# Redesigning an antibody Fv against an archaeal 4Fe-4S ferredoxin

Target, an archaeal 4Fe-4S ferredoxin (possibly one domain of it): MELMSTNAKGKNIKGKKLLLYGSCLDENPQYLGGFEDYTKLSFCPEKEHINMAFYKLIAMMSVAEELVVITTDGSPHCVQMHYIAEDVLKYSERKFPLRHFVVQNGKMVEVSAEDVKLSRYLSKIKKLRGST

Starting binder, an antibody Fv with chains VH and VL: VH: EVQLVESGGGLVQPGGSLRLSCAASGFTFSGLNMHWVRQAPGKGLEWVAYISSSGRYIYYADSVKGRFTISADTSKNTAYLQMNSLRAEDTAVYYCARFTYWDPDTEEYYYSLAYWGQGTLVTVSS VL: DIQMTQSPSSLSASVGDRVTITCRASQSIFNFLAWYQQKPGKAPKLLIYSASKLQSGVPSRFSGSRSGTDFTLTISSLQPEDFATYYCQQFFNYPLTFGQGTKVEIK

In silico complex, binder last:
Amino acid sequence: MELMSTNAKGKNIKGKKLLLYGSCLDENPQYLGGFEDYTKLSFCPEKEHINMAFYKLIAMMSVAEELVVITTDGSPHCVQMHYIAEDVLKYSERKFPLRHFVVQNGKMVEVSAEDVKLSRYLSKIKKLRGST
Amino acid sequence: EVQLVESGGGLVQPGGSLRLSCAASGFTFSGLNMHWVRQAPGKGLEWVAYISSSGRYIYYADSVKGRFTISADTSKNTAYLQMNSLRAEDTAVYYCARFTYWDPDTEEYYYSLAYWGQGTLVTVSS
Amino acid sequence: DIQMTQSPSSLSASVGDRVTITCRASQSIFNFLAWYQQKPGKAPKLLIYSASKLQSGVPSRFSGSRSGTDFTLTISSLQPEDFATYYCQQFFNYPLTFGQGTKVEIK
């Protein structure tokens, strides 16, 4: 179901585990298969503003149990989905489990909140590549 | 009625080529993602190749990389496997299979190879 | 690549027996595992998806479970139509890989 057309406090959200994914994964649906107990919410950051997704997720996470985010790695639009999910956790009155996955070269990789944070800082990435 | 039908199998000499086709019909969901899976006589299943609905994502088993090419023609609802430089170890029944994400008829998610064709035999022999 | 080690390679059983087949992944694959049944001369048929979810139209005597990287297919009371070869398959990473298969034969 699409994130932006879903009732934030409806029966598919309240008390449920949520999987937010970049809509480009509709072409590789296997990456959703290990999350069959999750409500699947698609979002296309090229079609919708990321700030609208933030507000929708704030409302959803007031009543949902946890959030998993899956995107295609290397997409400058999709990486923002991970950023707003971390902001949703930061600004939510309820704290909830949040996990991040990226797909690269046909491989699913779990990444940490610290990995997501680090990806926002090019100078820190430069230091890591050059440091010992 | 949902159906996958393979064709194009046959006998070919080592170093030869064949093109397999997989015609899809009766599906109510969009896109033409397709997998090829093969089974050598008396052996287990081996995944061979995948193409996504847009053709943007293509993956191959190491045993066929550089020799096999998967493609699709959405106007004909057909996927293809072009097999070049065939070897004796490529002898197998070749199945096409479709990964079903969402089935609008059952209103359920499946996340696996839910639909399979009947298979077409490829024999690579001198 | 993710290796799927399936055991046993074959077993003999009688109608009514409880049958257990195991599959081990070489790394964590979470619930990205399916079980298939194949009868001679036929294409594989999906039984279990997402490690434990029963495919529509599959009898309830089939079940799947996961413990870490170990996956189990159980047939609670074997029926005559269940004599076949069974395969596990991971769909976590490309290349997708199958177990070697387990042939269930009539004792």

Ferredoxins of this kind are small iron-sulfur proteins that carry electrons. Residues are numbered sequentially along each chain. Both the structures and the changes in binding described here come from computation, and none has been tested at the bench.

The site has two parts. One is the target stretch E27 to D37, with acidic E27, E36 and D37 around P29, Q30, Y31, L32 and the glycines G33 and G34. The other is the strand and turn around F101 and N105 to M108. In the starting model, VH CDR2 covers E27 and N28, with R56 in a salt bridge to E27. VH CDR3 reaches P29 to G33. The VL loops cover the rest: F32 sits against Y31, G34, F35 and M108, K53 pairs with D37, and CDR-L3 runs along Q30 and N105 to M108.

## Round 1: VH Y50E

The substitution Y50E in VH CDR2 has a strongly negative predicted effect. Y50 hydrogen-bonds to the backbone of E27 and to N28. With glutamate there, the model no longer settles on a confident placement of the binder. A likely reason is charge: a second acid is set beside E27. The starting design remains the best design so far.

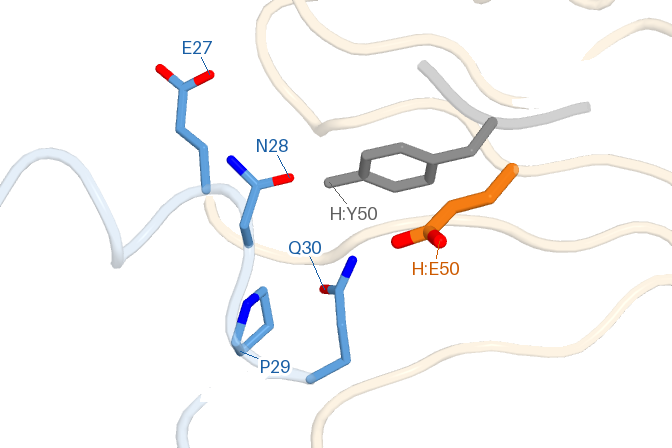
VH Y50E, with the old side chain in gray, the new one in orange and target residues E27, N28, P29 and Q30 in blue. Throughout, dashed lines are the polar contacts of just the one model drawn; only those that persist from model to model count as bonds in the text.

## Round 2: VH F99Y with VL Y94F

F99Y in CDR-H3 and Y94F in CDR-L3, made together, leave the modelled interaction much weaker. F99 lies against P29 and Q30. Y94 hydrogen-bonds to Q30 and covers Q30 and G106, while its backbone bonds to G106 and K107. The pair differs from the parent only by one hydroxyl gained and one lost, yet confidence in the pose disappears. The contacts don't explain so large a drop, nor which change is responsible. Neither is kept.

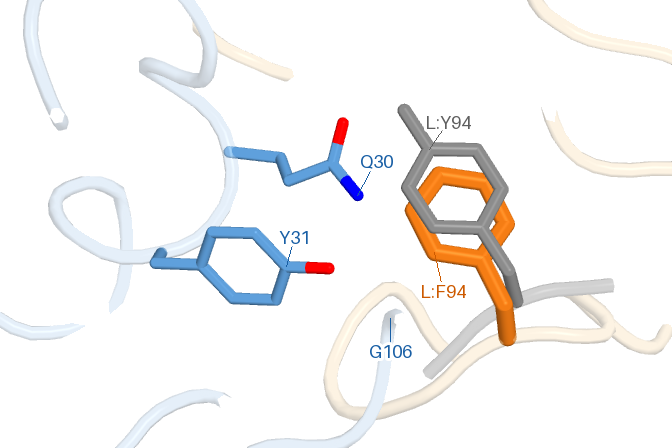
VL Y94F, shown with target residues Q30, Y31 and G106.

## Round 3: VL F91N with VL N93W

With F91N and N93W, both in CDR-L3, the predicted effect is again strongly negative. F91 rests on Q30 and G33; N93 touches K107 and hydrogen-bonds to the backbone of M108. The double variant has no reliable pose. Plausibly, the loop suffers from swapping a greasy ring for a polar group and a small polar group for a bulky ring, though the two effects can't be separated. The starting design stands.

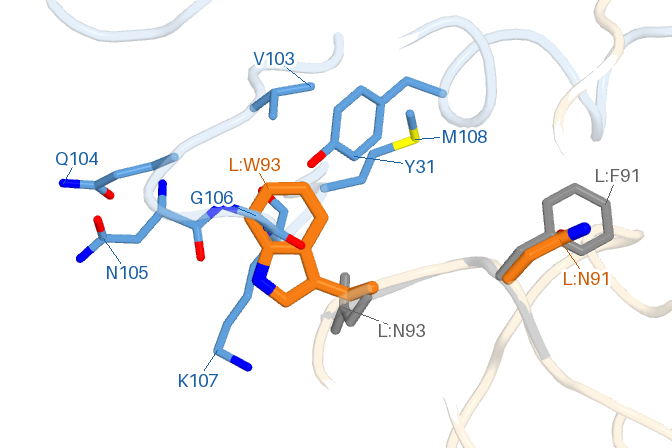
VL N93W and F91N, laid onto the earlier design's pose, with target residues Y31, V103, Q104, N105, G106, K107 and M108.

## Round 4: VH Y109D with VL Y94K

Y109D in CDR-H3 and Y94K in CDR-L3 make the modelled interaction much weaker. Y109 only grazes K40, whereas Y94 is central to the contacts with Q30, G106 and K107. No trustworthy pose survives. Lysine at 94 may be the greater burden, since it brings positive charge near K107, but the pairing leaves that unproven. The parent is retained.

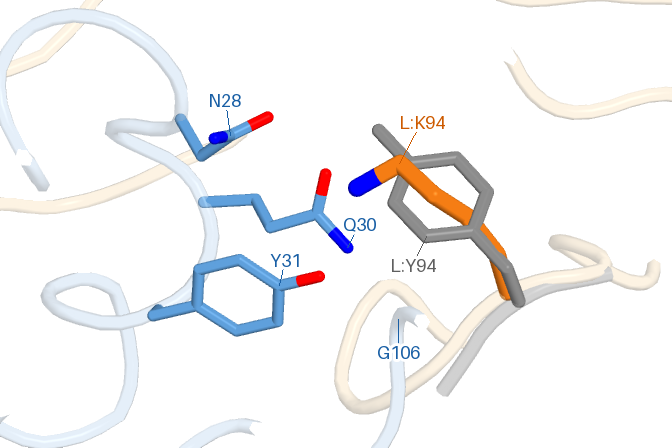
VL Y94K, laid onto the earlier design's pose, with target residues N28, Q30, Y31 and G106.

## Round 5: VH Y101R with VL Y49R

Y101R in CDR-H3 and Y49R in the VL framework produce a much stronger modelled interaction. Neither tyrosine has a steady contact beforehand. Afterwards, R101 lies against P29, and R49 forms a salt bridge with E36. Opposite charges meeting at E36 offer a sensible explanation, although the round doesn't divide the credit. Both arginines enter the best design so far.

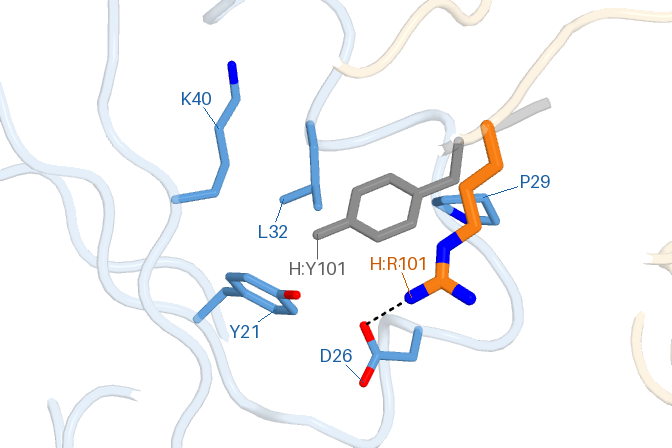
VH Y101R, with target residues Y21, D26, P29, L32 and K40.

## Round 6: VH Y111W with VL R49T

Combining Y111W in CDR-H3 with R49T in the VL framework gives a negative predicted effect. In the current best, Y111 covers P29, Q30, L32 and G33; tryptophan keeps all four and adds K40. Threonine at 49, however, touches nothing steadily, so the salt bridge with E36 is gone. VH Y110 also leaves E36, and VL K53 loses its salt bridge with D37. The missing charge pairs probably outweigh the extra ring contact, but the substitutions aren't tested apart. Y111 and R49 stay.

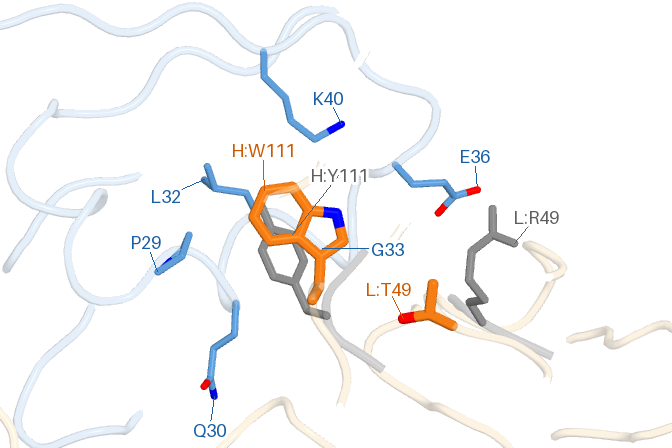
VH Y111W and VL R49T, with target residues P29, Q30, L32, G33, E36 and K40.

## Round 7: VL R49H

R49H, made alone, greatly weakens the modelled interaction. Arginine's salt bridge with E36 is replaced by no confident pose at all. Histidine is shorter and mostly uncharged at neutral pH, so it is probably a poor partner for E36. That doesn't fully account for the collapse, because tyrosine and threonine at 49 both still allow a pose. R49 is kept.

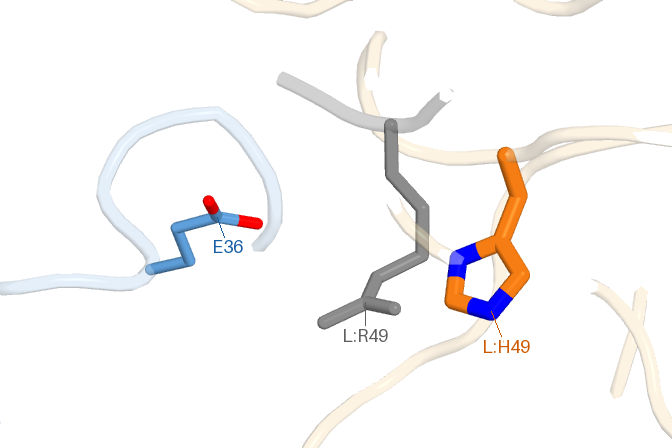
VL R49H, with target residue E36.

## Round 8: VH Y59R

For Y59R in CDR-H2, the predicted effect is strongly negative. Y59 lies flat work against N105 and G106, and arginine manages only glancing contact with the same two residues. The likely loss is the aromatic surface, with no acidic residue among these contacts to repay the new charge. The best design so far keeps its tyrosine.

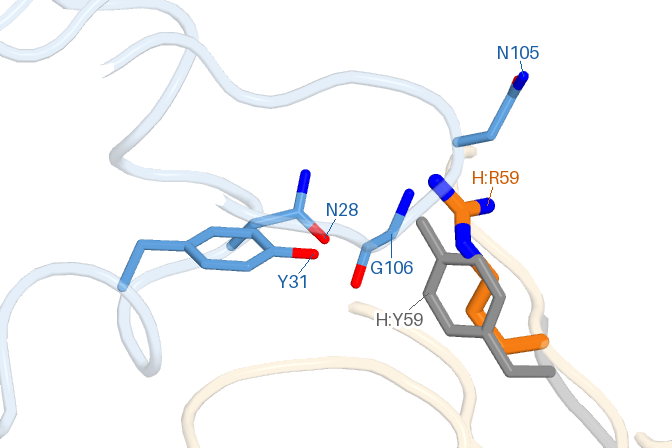
VH Y59R, with target residues N28, Y31, N105 and G106.

## Round 9: VH Y111R

Y111R, this time a single substitution in CDR-H3, makes the modelled interaction much weaker. Tyrosine's contacts with P29, Q30, L32 and G33 all vanish, arginine finds no steady replacement, and neighbouring Y110 lets go of E36. An aromatic ring seems better suited than a charged chain to P29 and L32. Y111 remains.

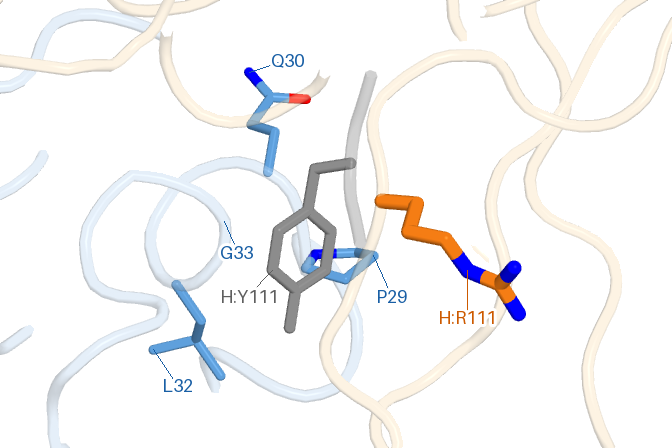
VH Y111R, with target residues P29, Q30, L32 and G33.

## Round 10: VL F92M

F92M in CDR-L3 has a positive predicted effect. F92 sits against M108, and methionine does the same. The backbone at 92 now also hydrogen-bonds to Q30, and VL F30 comes into contact with M108. A flexible, still hydrophobic side chain probably suits M108 well. M92 joins the best design so far.

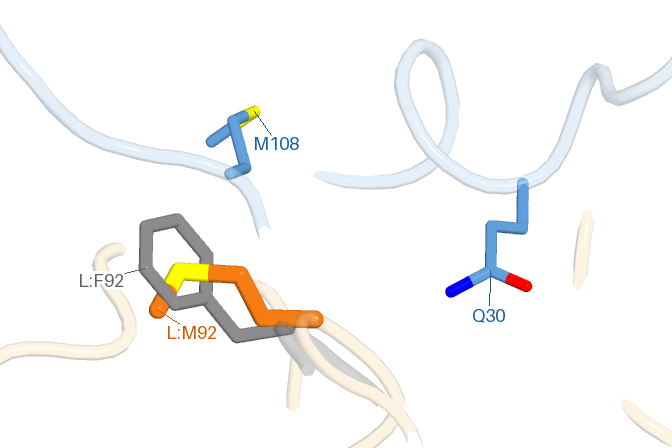
VL F92M, with target residues Q30 and M108.

## Round 11: VH E108N

E108N in CDR-H3 leaves the modelled interaction about where it was. E108 has no steady contact; N108 hydrogen-bonds to K40, but VH Y50 loses its hydrogen bond to N28. One polar contact gained for one lost may explain the even result. The substitution isn't carried forward.

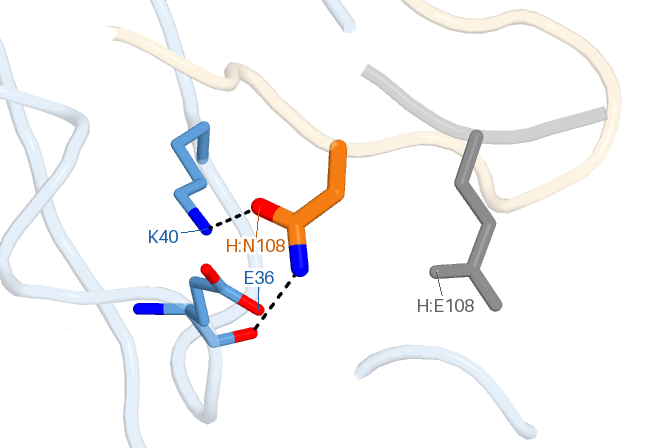
VH E108N, with the old binder laid onto the new pose and target residues E36 and K40 drawn.

## Round 12: VL F30E with VL Y94F

F30E in CDR-L1 and Y94F in CDR-L3 together make the modelled interaction stronger. E30 forms a salt bridge with R99 and still touches F101, despite sitting near the like-charged E110. F94 gives up the hydrogen bond to Q30 but keeps its place on Q30 and G106 and its backbone bonds to G106 and K107. VL D1 gains a salt bridge with K107, while VH R101 loses P29. The new charge pairs are the likeliest benefit, though the two substitutions aren't separated. Both are adopted.

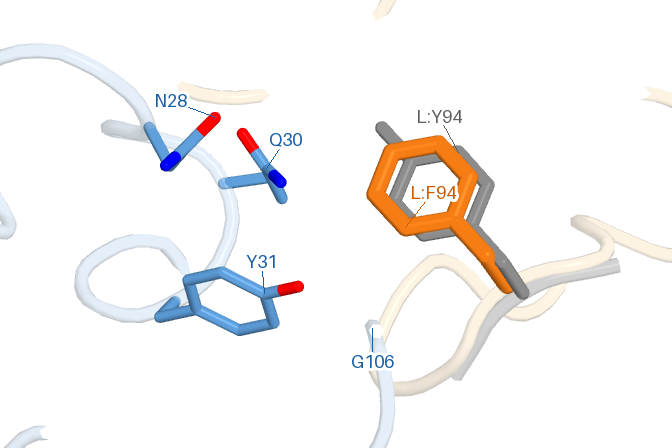
VL Y94F, with target residues N28, Q30, Y31 and G106.

## Round 13: VL F32V

F32V in CDR-L1 brings a strongly negative predicted effect. F32 contacts Y31, G33, G34, F35 and M108; valine only brushes Q30, G33 and G34. Small gains elsewhere, including a hydrogen bond from VL S50 to E36, don't compensate. Valine is also hydrophobic, so the shortfall is probably one of size and aromatic surface. F32 stays.

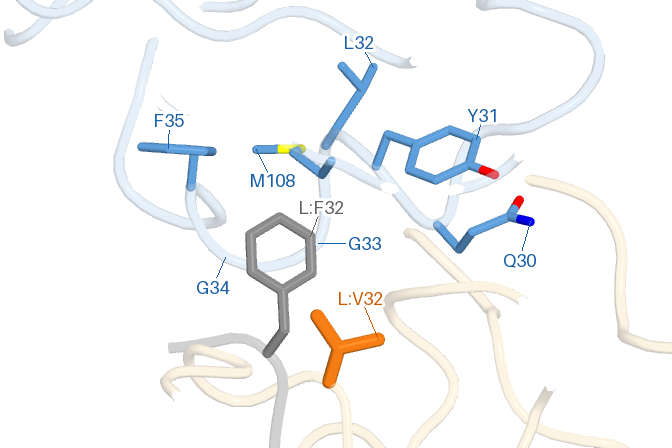
VL F32V, with target residues Q30, Y31, L32, G33, G34, F35 and M108.

## Round 14: VH F99Q with VH Y111R

F99Q and Y111R, both in CDR-H3, yield a weaker modelled interaction. Q99 has only marginal contact with P29 and Q30, where F99 rested on Q30. R111 does reach E36 in a salt bridge, but it gives up P29 and L32 and lies near like-charged K40. Lost hydrophobic contact probably costs more than the new charge pair returns, with the shares of the two changes unresolved. The best design so far is unchanged.

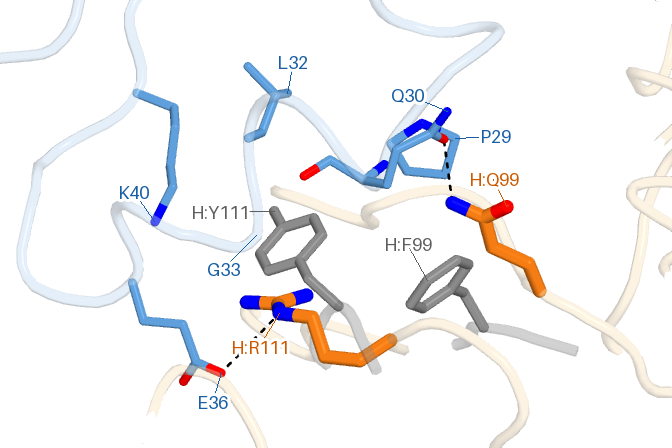
VH Y111R and F99Q, with target residues P29, Q30, L32, G33, E36 and K40.

## The final design

The overall best is the design from round 12, carrying VH Y101R and VL F30E, Y49R, F92M and Y94F. Its modelled interaction is much stronger than the starting one, and its predicted interface is confident.

Final binder, VH and VL: VH: EVQLVESGGGLVQPGGSLRLSCAASGFTFSGLNMHWVRQAPGKGLEWVAYISSSGRYIYYADSVKGRFTISADTSKNTAYLQMNSLRAEDTAVYYCARFTRWDPDTEEYYYSLAYWGQGTLVTVSS VL: DIQMTQSPSSLSASVGDRVTITCRASQSIENFLAWYQQKPGKAPKLLIRSASKLQSGVPSRFSGSRSGTDFTLTISSLQPEDFATYYCQQFMNFPLTFGQGTKVEIK

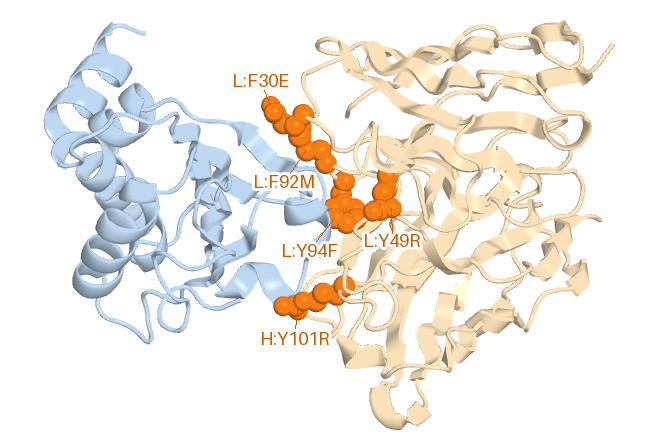
The whole final complex, with the target in pale blue, the binder in pale orange and the side chains that differ from the start as orange spheres.

## What this target wants from a binder

The predictions favor aromatic side chains over the P29 to F35 stretch and the N105 to M108 turn. VL F32 and VH Y59 have the clearest support, each from a single substitution. VH Y111 does too: arginine fails there alone and again in a pair, while tryptophan remains unresolved. At VL 92, methionine is favored over phenylalanine against M108.

Charge should be matched residue by residue. The acidic patch of E27, E36 and D37 favors basic partners such as VH R56, VL R49 and VL K53, and an acid at VH 50 is best avoided. At VL 49, arginine outdoes histidine directly, while its advantage over tyrosine and threonine comes only from paired changes. On the basic side, VL E30 facing R99 and VL D1 facing K107 look useful, with E30's credit shared with Y94F.

Some positions call for caution. VL Y94F appears in one much weaker pair and one stronger pair, so its effect seems to depend on its companions or the background. VH F99 and VL F91 and N93 were changed only in losing combinations, which makes keeping them prudent rather than proven.